Nanobody variants against a phasin family protein

The starting design is a 125-residue nanobody that rests against a helical surface of its target, a phasin family protein, mainly through its CDR3 loop. All structures and binding outcomes here are computed predictions, with no experimental measurements behind them.

Target sequence: MSDQNARTPLDHVNATVTQLKEMHHYAKNNVELLTTQWLLFDGELKKLGKAAVVEDLMTRQGEFYDAVEAAIKELEELAVTLQPPPEEPA

Starting nanobody: AVQLQASGGGFVQPGGSLRLSCAASGFTDSILAMGWFRQAPGKEREFVSAITMSGGSTYYADSVKGRFTISRDNSKNTVYLQMNSLRAEDTATYYCAATLVVLELVLREEFYDYWGQGTQVTVSS

Here is the predicted structure of the unmutated complex.
């Protein structure tokens, strides 16, 4: 099915923001899942000495969560500047 | 669902002390840490302190370190915040909250899934 309205830069920016919002949600979920793994490596598997590997992933996922939030705000501001001017009455 | 009930607020003179309590009830098995946040009128809510449910690791904002002590009674799913040497800038609504994360992420309010109603602390002469 052909796209009857070719995507503008604004359409691409809006689509990217939508994708980033989904990634933002999953980043929070990933932190919680990683916490479950950290508890395993700090408990039952403590003698293996690898809890810090999972802790690093938790830290990085939290940083990614922040970076995605900042990117969303920046791209939403860009989208405002890309709005077409209002049509003037004929 | 998890319900959090905060209590122990009040009026106190500068230099005084208060002890806040937060009891968790409902399906609490998944809670990995509990913490306290505070919000003064016209300001953003800020982290105060947190404690992990297993291991008892504690975290404090720099502004309260040395004056506030967080503790936990595991048998009651209750956390306490002992607030000593209170100052006017400690005046705020104090919220307890519970989270499914641990480590440095407990400083981040966005990772707290359950929140209590809050209790008012007013430090005034």
């Amino acid at each position: 099915m052909s796209d009857q309205n070719a995507r503008t830069p604004l359409d691409h920016v809006n689509a990217t923001v939508t994708q980033l919002k989904e990634m933002h949600h999953y980043a929070k979920n990933n932190v919680e899942l990683l916490t479950t793994q950290w508890l395993l490596f700090d408990g039952e598997l403590k003698k293996l000495g690898k809890a810090a590997v999972v802790e690093d992933l938790m830290t990085r996922q939290g940083e990614f969560y922040d970076a995605v939030e900042a990117a969303i705000k920046e791209l939403e501001e860009l989208a405002v500047t890309l709005q077409p001017p209002p049509e003037e009455p004929a | 669902a998890v319900q959090l009930q905060a209590s122990g607020g009040g009026f106190v003179q500068p230099g005084g002390s208060l002890r806040l309590s937060c009891a968790a009830s409902g399906f609490t098995d998944s809670i990995l840490a509990m913490g306290w946040f505070r919000q003064a009128p016209g300001k953003e809510r800020e982290f105060v302190s947190a404690i992990t449910m297993s291991g008892g690791s504690t975290y404090y904002a720099d502004s309260v370190k040395g004056r506030f002590t967080i503790s936990r009674d595991n048998s009651k799913n209750t956390v306490y915040l002992q607030m000593n040497s209170l100052r006017a800038e400690d005046t705020a609504t104090y919220y307890c909250a519970a989270t499914l994360v641990v480590l440095e992420l407990v400083l981040r309010e966005e990772f707290y899934d359950y929140w209590g109603q809050g209790t008012q602390v007013t430090v005034s002469s």

Numbering runs sequentially along each chain rather than by an antibody scheme. The binder's CDR3 residues Val101, Val102, Leu103, Leu105 and Phe111 cover a largely nonpolar patch including target Val31, Trp38, Met58 and Tyr65. Binder Arg108 and Asp113 form salt bridges with target Asp66 and Lys28, respectively, while CDR1 contributes Leu32. Each mutant is made from, and compared with, the best binder so far, called the template.

Problem: What does Leu103Trp/Leu105Asn/Arg108Asn do to the starting design?

Solution: It ranks worse, with no reliable placement on the target. Both leucines originally touch target Met58, and Arg108 pairs with target Asp66. Added bulk, lost nonpolar surface and lost charge could each contribute.

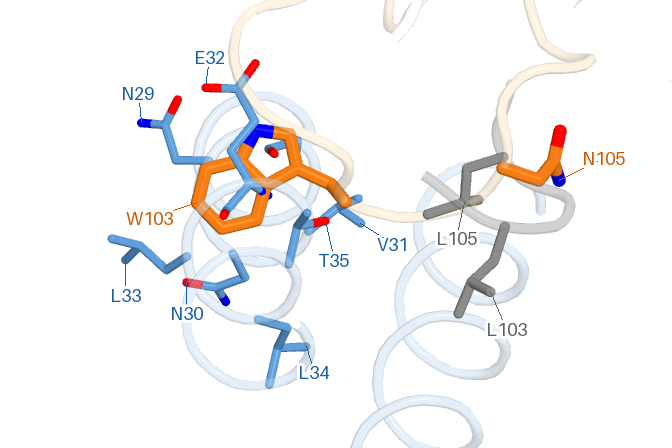
Leu103Trp and Leu105Asn overlaid on the template's pose near target Lys28 through Thr35, with old side chains gray, new ones orange and target residues blue. In every panel, a dashed line is a polar contact in that particular model; the description keeps to bonds found in a majority of the models.

Problem: How does Arg108Phe/Glu110Asp fare?

Solution: This mutant ranks worse, and its pose is uncertain. Phenylalanine cannot keep the salt bridge to target Asp66, and the shorter aspartate may lose glutamate's contact with target Tyr65.

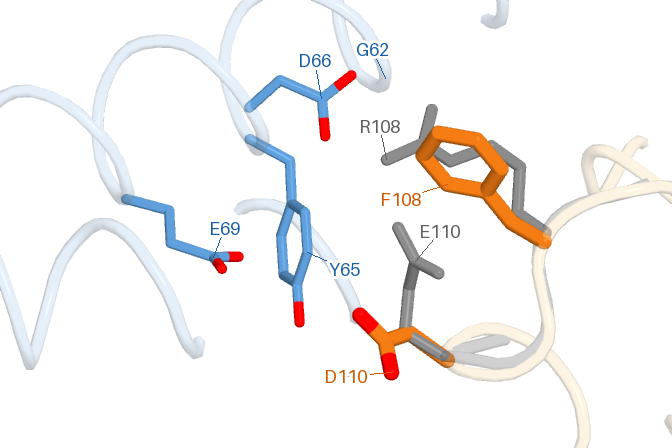
Arg108Phe/Glu110Asp overlaid on the template's pose beside target Tyr65 and Asp66.

Problem: What comes of Leu105Phe/Glu110Phe?

Solution: It ranks better and becomes the template. Phe105 keeps leucine's contacts with target Val31 and Met58 and also reaches target Gly62, whose lack of a side chain plausibly leaves room for a ring. Phe110 retains the backbone hydrogen bond to target Lys28 and lies against both that lysine and target Tyr65.

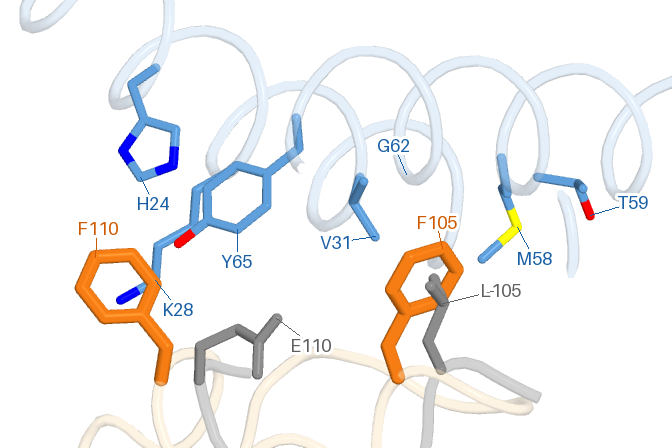
Leu105Phe/Glu110Phe with target Lys28, Val31, Met58, Gly62 and Tyr65.

Problem: Does Phe105Met change the ranking?

Solution: The ranking is about the same, so Phe105 stays. Methionine also touches target Val31, Met58 and Gly62, suggesting that nonpolar reach matters more than aromaticity. Elsewhere, binder Arg108 gains contact with target Gly62 and Tyr65, while binder Leu100 leaves target Glu32.

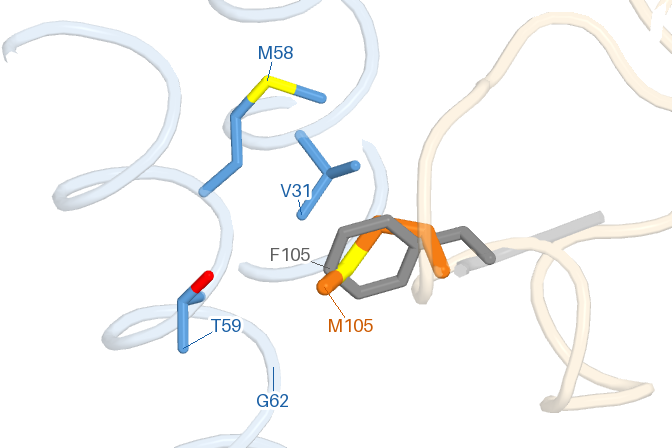
Phe105Met with target Val31, Met58 and Gly62.

Problem: Where does Leu103Asp/Phe110Met land?

Solution: It ranks far worse and cannot be placed confidently. Leu103 sits against target Trp38, Glu55 and Met58, where aspartate would bring negative charge beside nonpolar groups and another acid. Replacing the ring at binder position 110 may also matter.

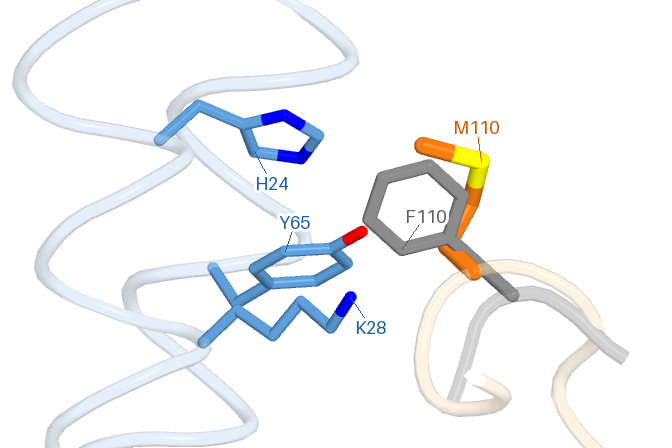
Phe110Met with target His24, Lys28 and Tyr65.

Problem: What happens with Glu104Asp/Phe105Arg?

Solution: The pair ranks far worse, leaving no dependable pose. Shortening binder Glu104 may break its hydrogen bond to target Thr59, and arginine would put charge against nonpolar target Val31 and Met58.

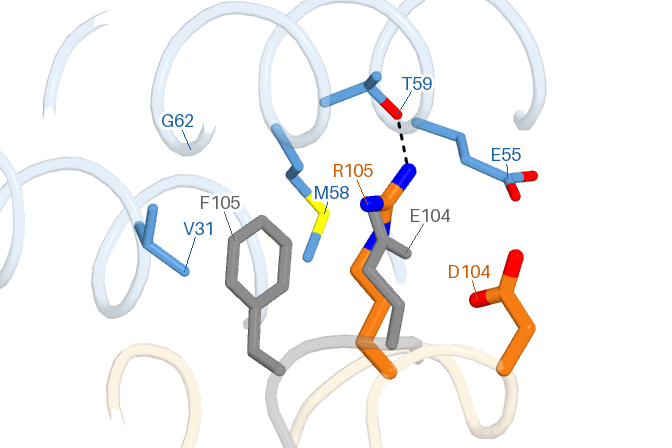
Glu104Asp/Phe105Arg with target Val31, Glu55, Met58 and Thr59.

Problem: How does the reversion Phe110Glu compare?

Solution: It ranks far better and is carried forward. Glu110 keeps the backbone hydrogen bond to target Lys28 and the contact with target Tyr65, but gives up packing against that lysine and sits near the like charge of target Asp66. These contacts do not explain the gain. The template now differs from the start only by Leu105Phe, which isolates that edit as favorable.

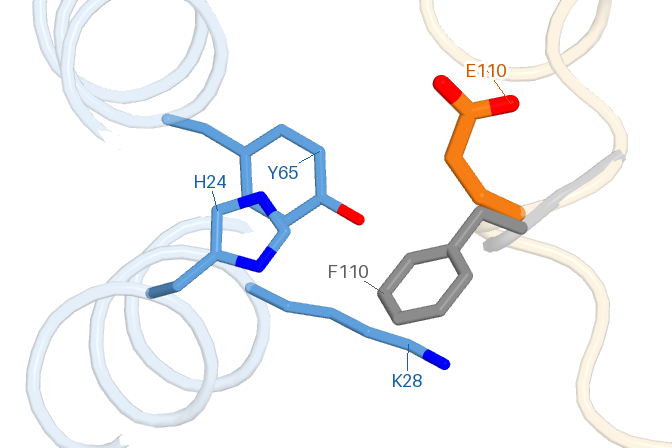
Phe110Glu with target His24, Lys28 and Tyr65.

Problem: What is the effect of Leu103Ile/Phe105Tyr?

Solution: The mutant ranks far worse, with its placement unresolved. Isoleucine branches nearer the backbone and may fit target Trp38 and Met58 less well, while tyrosine adds a hydroxyl to a ring lying against target Val31 and Gly62. Either could be responsible.

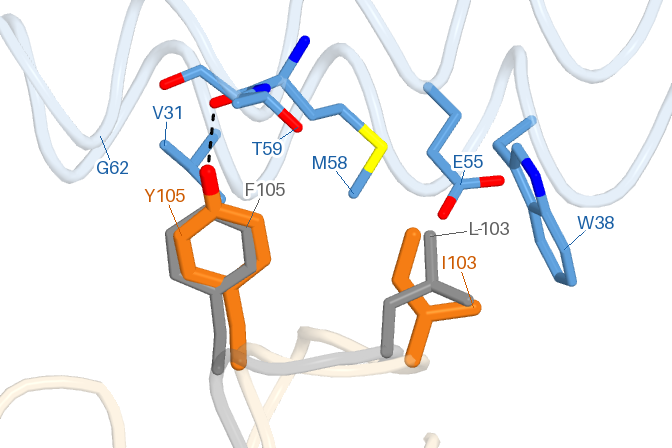
Leu103Ile/Phe105Tyr with target Val31, Trp38, Met58 and Gly62.

Problem: How does Leu100Asp/Glu110Gln/Phe111Arg rank?

Solution: Far worse, and no trustworthy pose emerges. Aspartate would replace leucine's contact with target Glu32 with a like charge, and arginine would bring positive charge to phenylalanine's place beside target Lys28 and Val31. The effect of neutralizing binder Glu110 cannot be separated out.

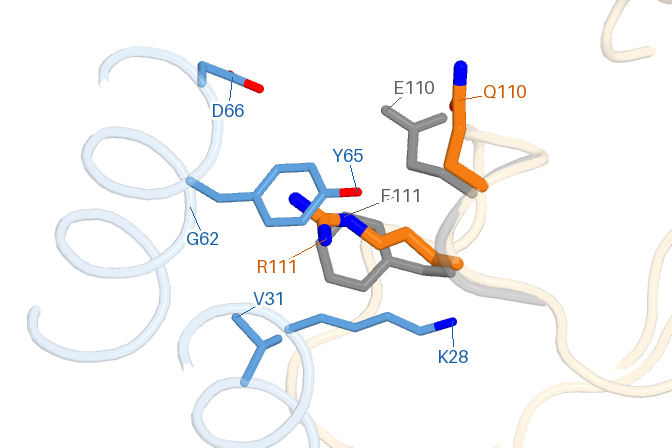
Glu110Gln and Phe111Arg overlaid on the template's pose near target Lys28, Val31, Tyr65 and Asp66.

Problem: What follows from Leu32Ile/Phe105Glu/Arg108Tyr?

Solution: This combination ranks far worse and lacks a credible pose. It swaps the ring on target Val31 and Met58 for an acid, removes the partner of target Asp66, and reshapes the CDR1 side chain touching target Thr35 and Leu39. Any of these may contribute.

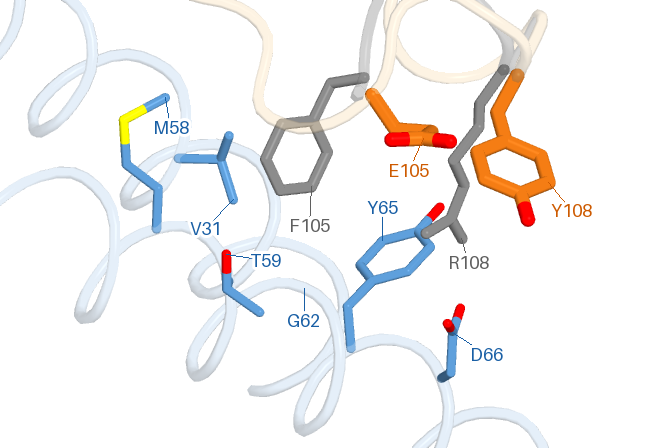
Phe105Glu and Arg108Tyr overlaid on the template's pose near target Val31, Met58 and Asp66.

Problem: What does Leu103Met do alone?

Solution: It ranks worse. Methionine meets the same target Trp38, Glu55 and Met58, and binder Glu104 is no longer close to target Glu55, so the contacts offer no clear cause. Leucine's branched shape may simply fit better than a flexible chain.

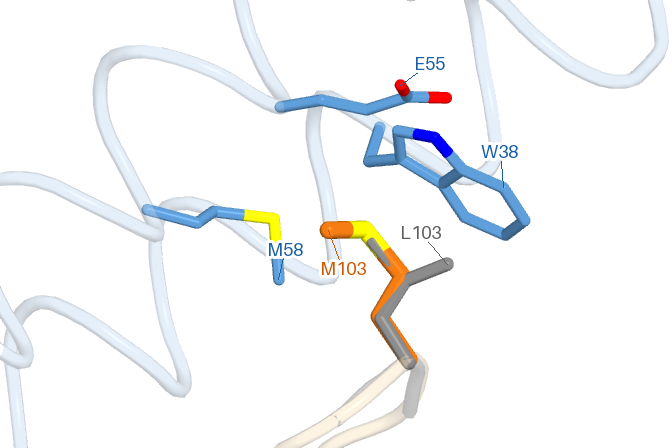
Leu103Met with target Trp38, Glu55 and Met58.

Problem: How does Val101Thr/Phe105Tyr/Asp113Tyr compare with the template?

Solution: It ranks far worse, and its position on the target is unclear. Hydroxyls enter two nonpolar side chains that touch target Val31, and the acid paired with target Lys28 disappears. Both packing and charge pairing may suffer.

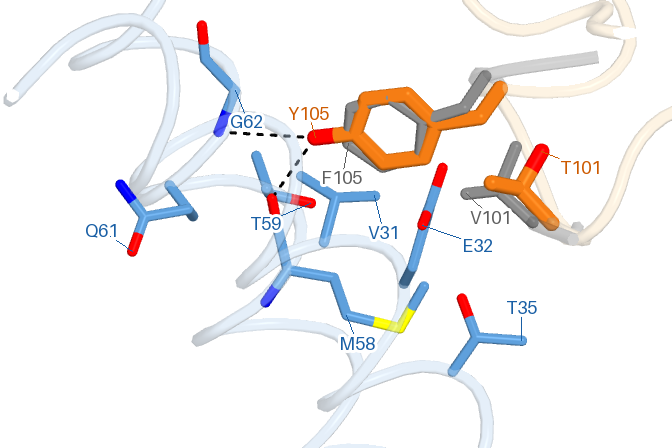
Val101Thr and Phe105Tyr with target Val31, Glu32, Met58 and Gly62.

Problem: Where does Leu32Lys/Arg108Lys/Phe111Thr stand?

Solution: The three together rank far worse, without a reliable pose. Threonine is probably too small to span target Lys28, Val31 and Tyr65 as phenylalanine does. Lys108 keeps the charge but may meet target Asp66 differently, while Lys32 adds charge near target Leu39.

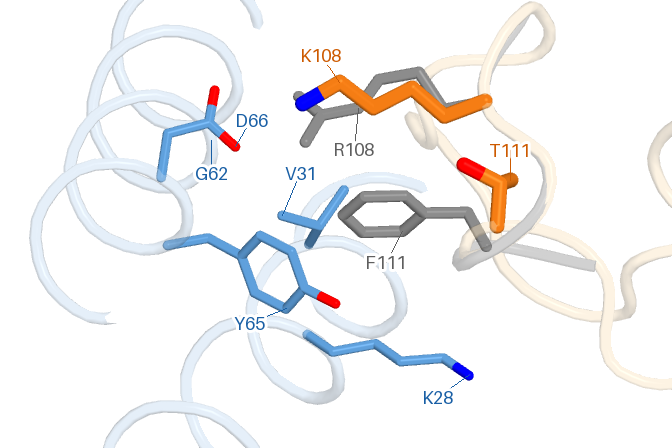
Arg108Lys and Phe111Thr overlaid on the template's pose near target Lys28, Val31, Tyr65 and Asp66.

Problem: What results from Leu32Met/Leu100Tyr/Val102Ser?

Solution: The mutant ranks better, and all three edits enter the template. Met32 keeps target Thr35 and Leu39 and adds target Thr36, while Tyr100 takes over leucine's contact with target Glu32. The smaller Ser102 loses target Thr35 but still touches target Trp38, and binder Ser54 in CDR2 now meets target Leu39. Broader coverage of this helix may help, though no single edit can be credited.

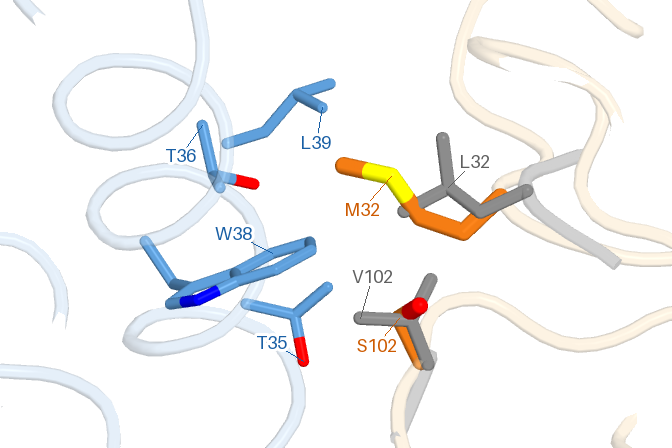
Leu32Met and Val102Ser with target Thr35, Thr36, Trp38 and Leu39.

Problem: Does Met32Lys make a difference?

Solution: It ranks about level, and Met32 remains. Lysine still touches target Thr35 and Leu39, presumably through its hydrocarbon stem. The contact with target Thr36 goes, as does that between binder Ser54 and target Leu39, so neither appears essential.

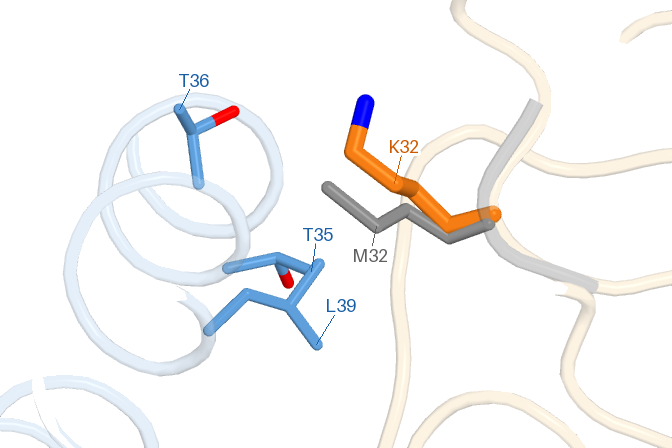
Met32Lys with target Thr35, Thr36 and Leu39.

Problem: How does Phe111Asn fare?

Solution: This single edit ranks far worse, and the binder can no longer be placed reliably. A small polar amide probably cannot replace the ring's broad packing against target Lys28, Val31 and Tyr65.

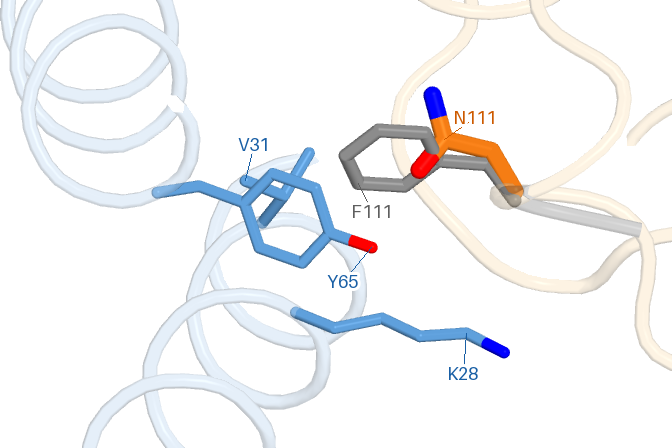
Phe111Asn overlaid on the template's pose near target Lys28, Val31 and Tyr65.

Problem: What happens with Met32Ala/Phe111Ile/Asp113Arg?

Solution: It ranks far worse, with the pose in doubt. Alanine has less reach toward target Leu39, isoleucine lacks the flat ring that meets target Tyr65, and arginine would repel target Lys28 instead of pairing with it, although it might suit target Glu32. Their separate effects are unknown.

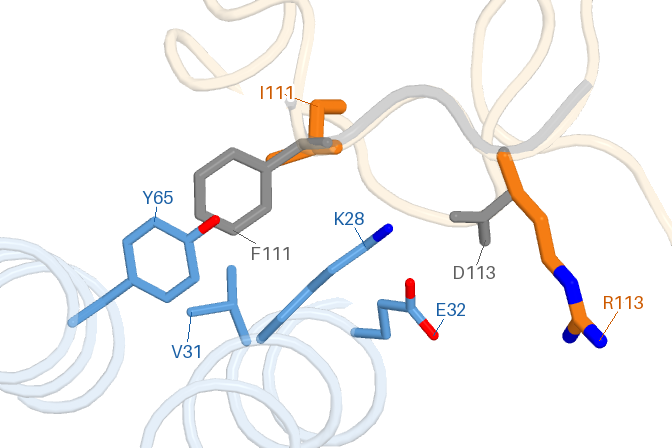
Phe111Ile and Asp113Arg overlaid on the template's pose near target Lys28, Val31, Glu32 and Tyr65.

The best design overall carries Leu32Met/Leu100Tyr/Val102Ser/Leu105Phe. It ranks far better than the start, and its interface is predicted with moderate confidence.

Final sequence: AVQLQASGGGFVQPGGSLRLSCAASGFTDSIMAMGWFRQAPGKEREFVSAITMSGGSTYYADSVKGRFTISRDNSKNTVYLQMNSLRAEDTATYYCAATYVSLEFVLREEFYDYWGQGTQVTVSS

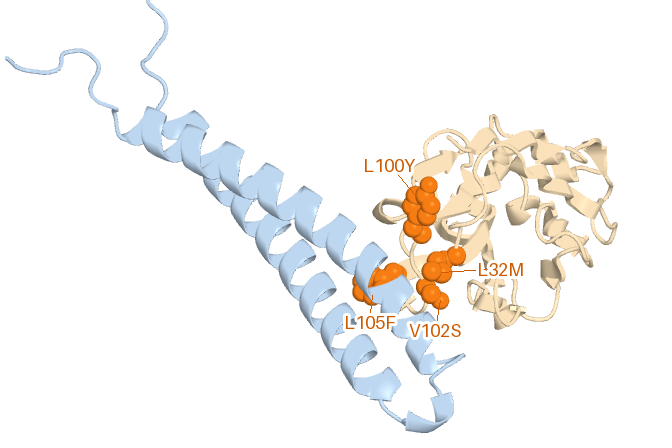
The whole final complex, with the target pale blue, the binder pale orange and side chains differing from the start as orange spheres.

The predictions favor a nonpolar CDR3 core: leucine at 103 against target Trp38 and Met58, phenylalanine or methionine at 105 spanning target Val31, Met58 and Gly62, and phenylalanine at 111 against target Lys28, Val31 and Tyr65. At binder position 110, glutamate is preferred to phenylalanine despite the nearby target Asp66. Binder Val101, Glu104 with its hydrogen bond, and the salt-bridging Arg108 and Asp113 seem worth keeping, though they are only ever changed alongside other residues.

Binder position 32 accepts a long methionine or lysine, and Tyr100 and Ser102 are supported only as part of a combined change. The predictions argue against methionine at 103 and asparagine at 111. More broadly, they discourage polar or charged side chains at 103, 105 and 111, since every mutant carrying one ranks below its template.